# A nanobody on the surface of an adhesin

Let's begin with the surface our binder covers. The target is an adhesin from Pseudonocardiaceae, possibly just one domain of it, and the site takes in a helix, the loop after it, and several strands that mix hydrophobic and charged side chains.

Here is the target: MIDIDTTAARAIDELTTATGVGRQGGLRITCPDHSTDRDFELSIQPHPEVDDVVVVRDDVRVFLDPRAARALTGKVLDVRRRHAGRIHFGVYPQA

And here is the starting nanobody: QVQLAESGGGLVQAGGSLRLSCAASGRLPIIIYMGWFRQAPGKERDFVAGIIVVSGSTYYADSVKGRFTITRDNYKNTLYLQMDSLKPEDTAVYYCKGLTVRRGDLEIESVWGQGTLVTVSS

Numbering runs sequentially along each chain and follows no antibody scheme. Every structure and every change in binding you will meet is a model's prediction, and none is measured. Each variant is built on, and compared with, the best design so far, which we call the template.

## CDR3 along the strands

We start with V to L at position 101 in CDR3, where the binder's valine only grazes the target's L42. Predicted affinity is higher, and this becomes the template. The leucine rests against both E41 and L42, so its extra reach probably pays off, even though the binder's I32 loses its hold on the target's S43.

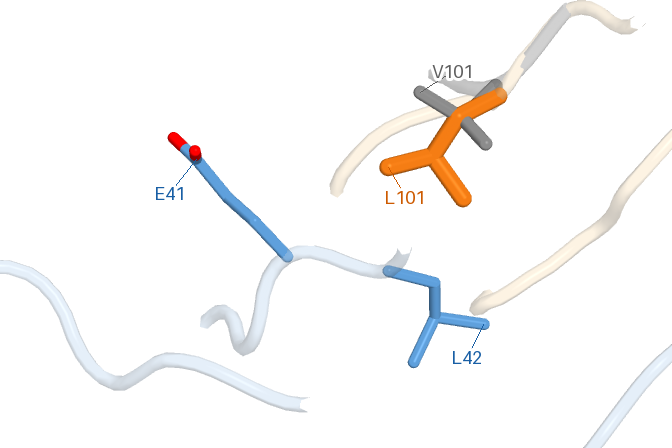
V to L at position 101 beside E41 and L42, with the old side chain gray, the new one orange and target residues blue. In every panel, a dashed line is a polar contact in that particular model; the text goes by what most predictions agree on, which may be fewer bonds.

Now take I to N at position 108. The isoleucine sits against the target's L15 and L42, and its backbone hydrogen-bonds to that of I87. Computed binding goes down sharply. The model cannot place this binder reliably, perhaps because a polar amide is a poor partner for two leucines.

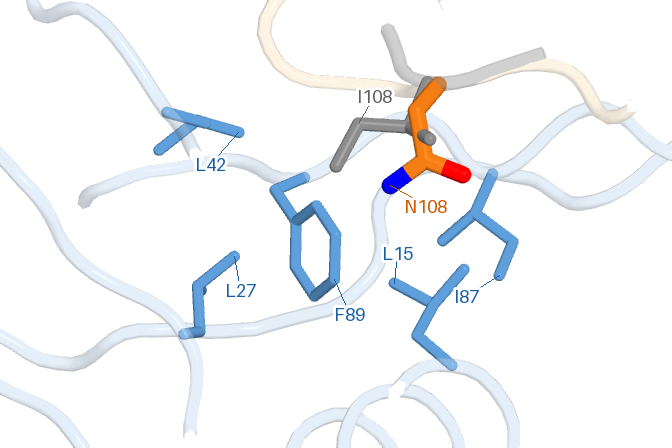
I to N at position 108, overlaid on the template's pose, with target residues L15, L27, L42, I87 and F89.

What about I to P at position 108, replacing that same isoleucine? Predicted affinity is far lower, again without a dependable pose. Proline has no backbone NH and fits strands badly, so it may disturb both the pairing with I87 and the hydrophobic fit.

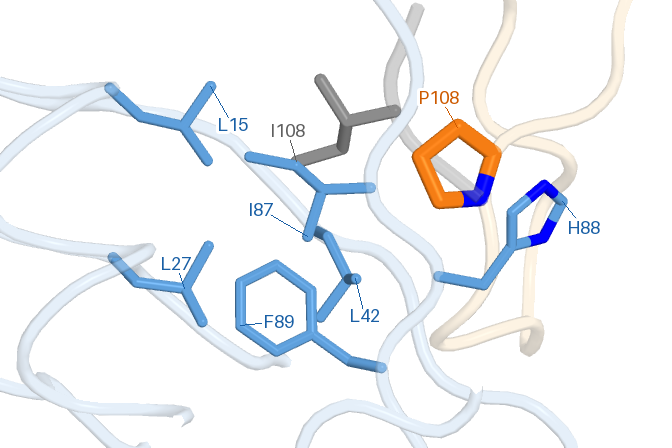
I to P at position 108, with target residues L15, L27, L42, I87, H88 and F89.

## Around the edges of the site

This variant combines I to D at position 52 with S to T at position 110. The binder's I52, in CDR2, lies against the target's Q45 and P46, while S110 makes a backbone hydrogen bond with G85. The pair is predicted to be strongly deleterious, and no trustworthy complex emerges. A charge beside P46 could be costly, but we cannot separate the two mutations.

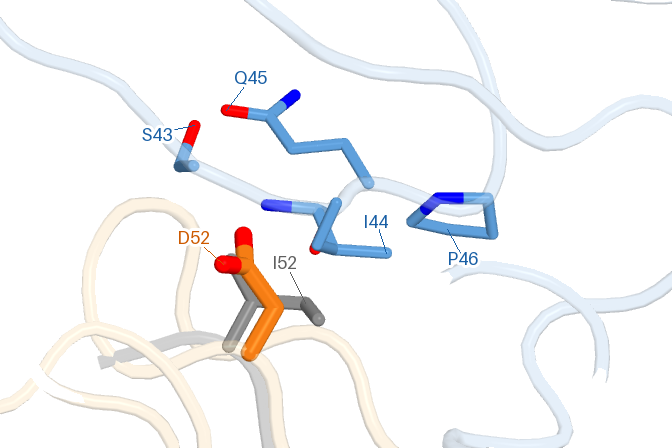
I to D at position 52, with target residues S43, I44, Q45 and P46.

Next comes K to R at position 97, where the binder's lysine hydrogen-bonds to the backbone of the target's A18. Predicted affinity decreases. Arginine still touches A18 but makes no such bond, suggesting that its broader tip fits this spot less well.

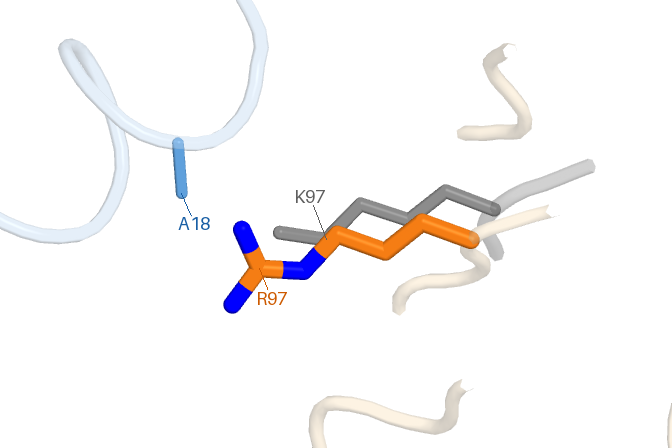
K to R at position 97, beside the target's A18.

In CDR1 we have Y to F at position 33. The tyrosine leans on the target's T19 and hydrogen-bonds to its backbone. The mutation is predicted to be neutral, and the template stays. Phenylalanine keeps the contact without the bond, so the hydroxyl appears dispensable.

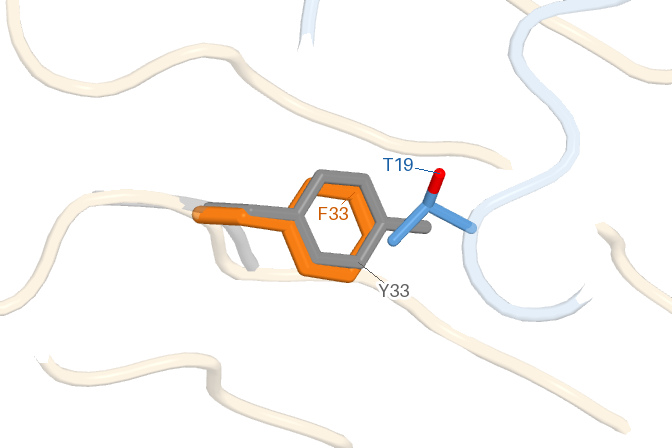
Y to F at position 33, beside the target's T19.

Consider I to L at position 32 together with R to N at position 103. The binder's I32 brushes the target's L42 and S43, while R103 contacts D39 and forms a salt bridge with E41. Computed binding drops steeply, and the pose becomes uncertain. Removing a positive charge from an acidic patch is a plausible cause, though the leucine may contribute.

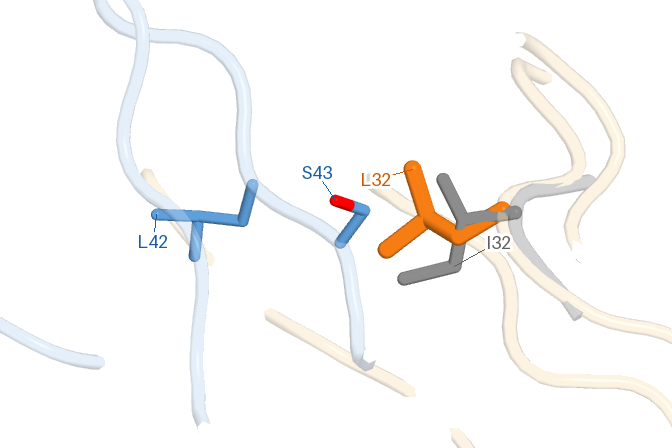
I to L at position 32, with target residues L42 and S43.

Next door is G to I at position 104, where the glycine hardly reaches the target's D39. Predicted affinity is essentially unchanged, so we keep the glycine. The isoleucine finds no lasting contact with the target, which probably explains the indifference.

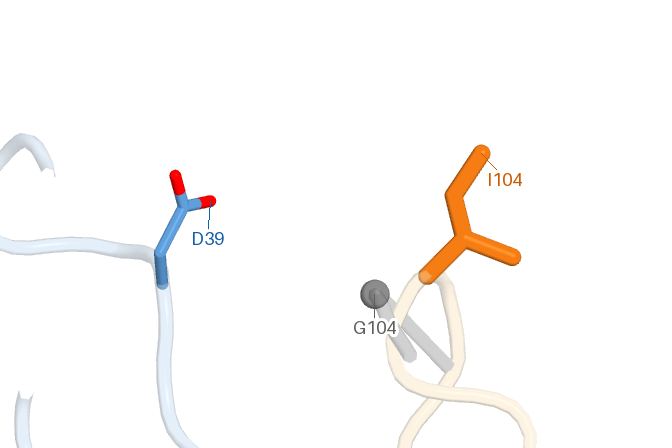
G to I at position 104, near the target's D39.

Back in CDR2, we try Y to N at position 59. This tyrosine covers the target's G20 and V21 and hydrogen-bonds to the backbone of T19. The mutation is predicted to diminish binding greatly, leaving no reliable pose. Asparagine is presumably too short to do both jobs.

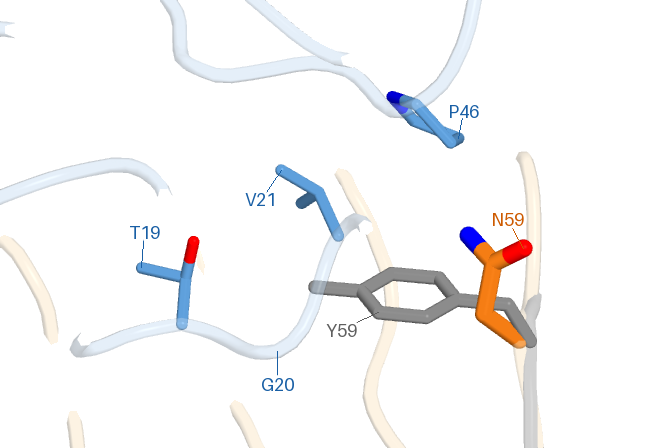
Y to N at position 59, overlaid on the template's pose, with target residues T19, G20, V21 and P46.

Then there is S to A at position 110, the serine whose backbone bonds to the target's G85. Predicted affinity is lower. That bond survives, but the binder's L99 loses contact with the target's L15. The serine may help shape CDR3, although the contacts do not show how.

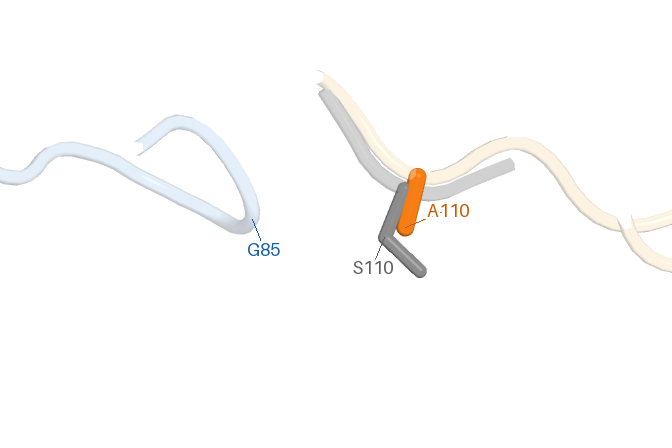
S to A at position 110, beside the target's G85.

## The hydrophobic patches under CDR3

Now look at L to W at position 106. The leucine nestles against the target's F40, L42 and F89, with a backbone hydrogen bond to F89. Computed binding goes up, and we carry the tryptophan forward. It keeps all those contacts and also reaches the target's I29, L77 and V91. The large ring likely fills hydrophobic space that leucine leaves empty.

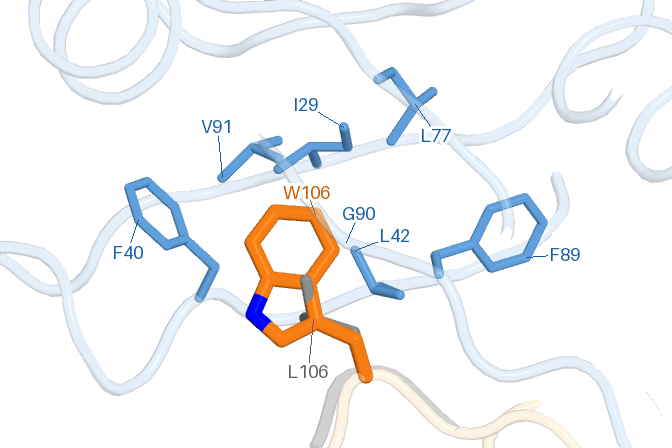
L to W at position 106, with target residues I29, F40, L42, L77, F89, G90 and V91.

Two residues along, we make I to E at position 108, replacing the isoleucine that meets the target's L15 and L42 and pairs with I87. Predicted affinity decreases dramatically, and the model settles on no convincing complex. Burying a carboxylate among hydrophobic side chains is probably too expensive.

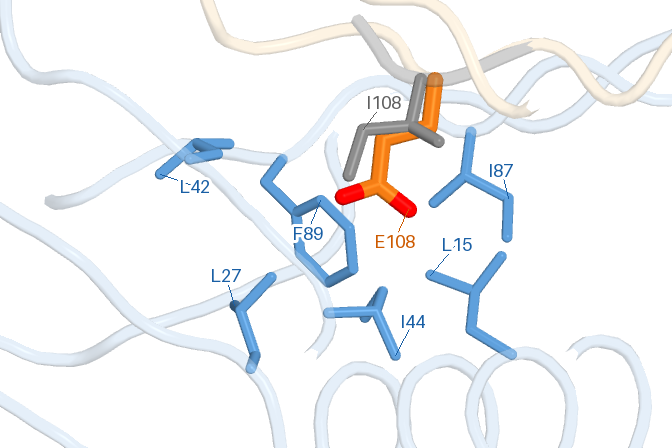
I to E at position 108, overlaid on the template's pose, with target residues L15, L27, L42, I44, I87 and F89.

## CDR2 and its partners in CDR3

Here we pair I to Q at position 52 with Y to V at position 59. The isoleucine contacts the target's Q45 and P46, and the tyrosine spans T19, G20 and V21. Predicted affinity is much lower. Glutamine hydrogen-bonds to the backbone of I44 instead, while valine loses the T19 bond and only skims G20 and V21. The binder's F37 and K97 also let go of the target's T19 and A18, respectively. The grip on the helix end seems to loosen, though neither mutation can be blamed alone.

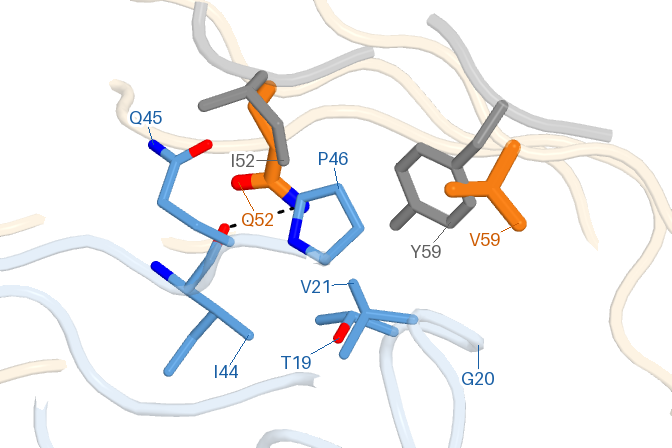
I to Q at position 52 and Y to V at position 59, with target residues T19, G20, V21, I44, Q45 and P46.

Another pair is V to K at position 54 and L to F at position 101. The valine makes glancing contact with the target's Q45, and the leucine lies on E41 and L42. Together they are predicted to boost binding, and both enter the template. Lysine forms a salt bridge with E41, while phenylalanine keeps the leucine's partners. Elsewhere, the binder's I32 and R103 settle against the target's S43 and D39, respectively, and W106 slips away from I29. The added charge or the broader ring could be responsible, or both.

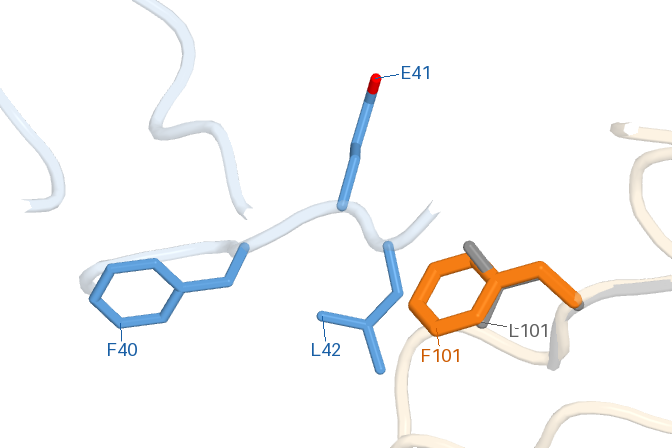
L to F at position 101, with target residues F40, E41 and L42.

Now we combine Y to H at position 59 with I to L at position 108. Recall that the tyrosine meets the target's T19, G20 and V21, and the isoleucine meets L15, L42 and I87. Computed binding goes down. Histidine keeps the T19 bond and the V21 contact but loses G20. Leucine keeps the I87 bond but trades L15 and L42 for F89. The binder's W106 regains the target's I29, while I52 loses Q45 and L99 loses T19. Shape seems to matter even within similar chemistry, though we cannot divide the cost between the mutations.

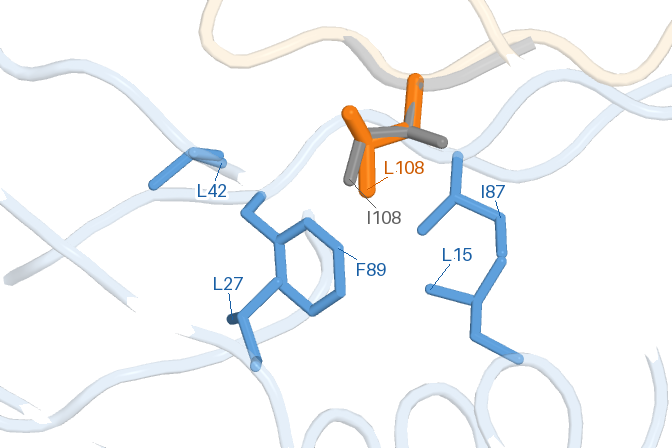
I to L at position 108, with target residues L15, L27, L42, I87 and F89.

Take I to L at position 52, again replacing the isoleucine against the target's Q45 and P46. This is predicted to be deleterious, so isoleucine stays. Leucine touches the same two residues, and the contacts leave the difference unexplained.

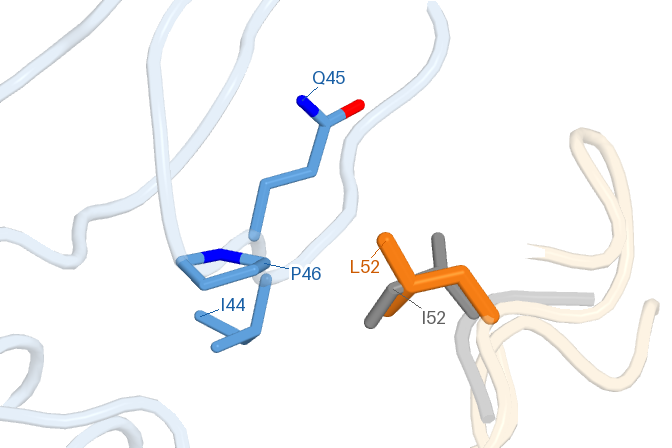
I to L at position 52, with target residues I44, Q45 and P46.

## What this surface asks of a binder

The best design carries V to K at position 54, V to F at position 101 by way of leucine, and L to W at position 106. Its modelled interface is confident, and its predicted affinity is far higher than at the start.

Here is its sequence: QVQLAESGGGLVQAGGSLRLSCAASGRLPIIIYMGWFRQAPGKERDFVAGIIVKSGSTYYADSVKGRFTITRDNYKNTLYLQMDSLKPEDTAVYYCKGLTFRRGDWEIESVWGQGTLVTVSS

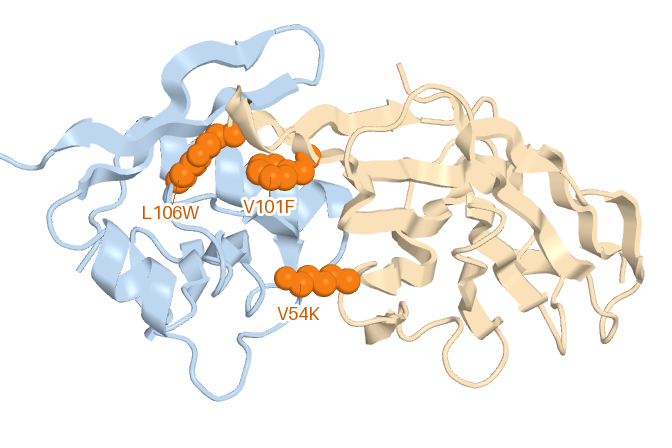
The whole final complex, with the target pale blue, the binder pale orange and side chains that differ from the start as orange spheres.

So what do the predictions favor? They favor a CDR3 that pairs its backbone with the target's G85, I87 and F89, placing tryptophan at 106 and isoleucine at 108 against the hydrophobic surface. Position 101 prefers a hydrophobic side chain larger than valine. The best design also meets the target's acidic D39 and E41 with R103 and K54, although neither charge is tested alone.

Around that core, the predictions favor keeping the binder's Y59 and K97 at the end of the target's helix, along with I52 and S110. Position 33 can do without its hydroxyl, and bulk at 104 adds nothing. Above all, they argue against polar residues or proline at 108 and against shrinking the aromatic side chain at 59.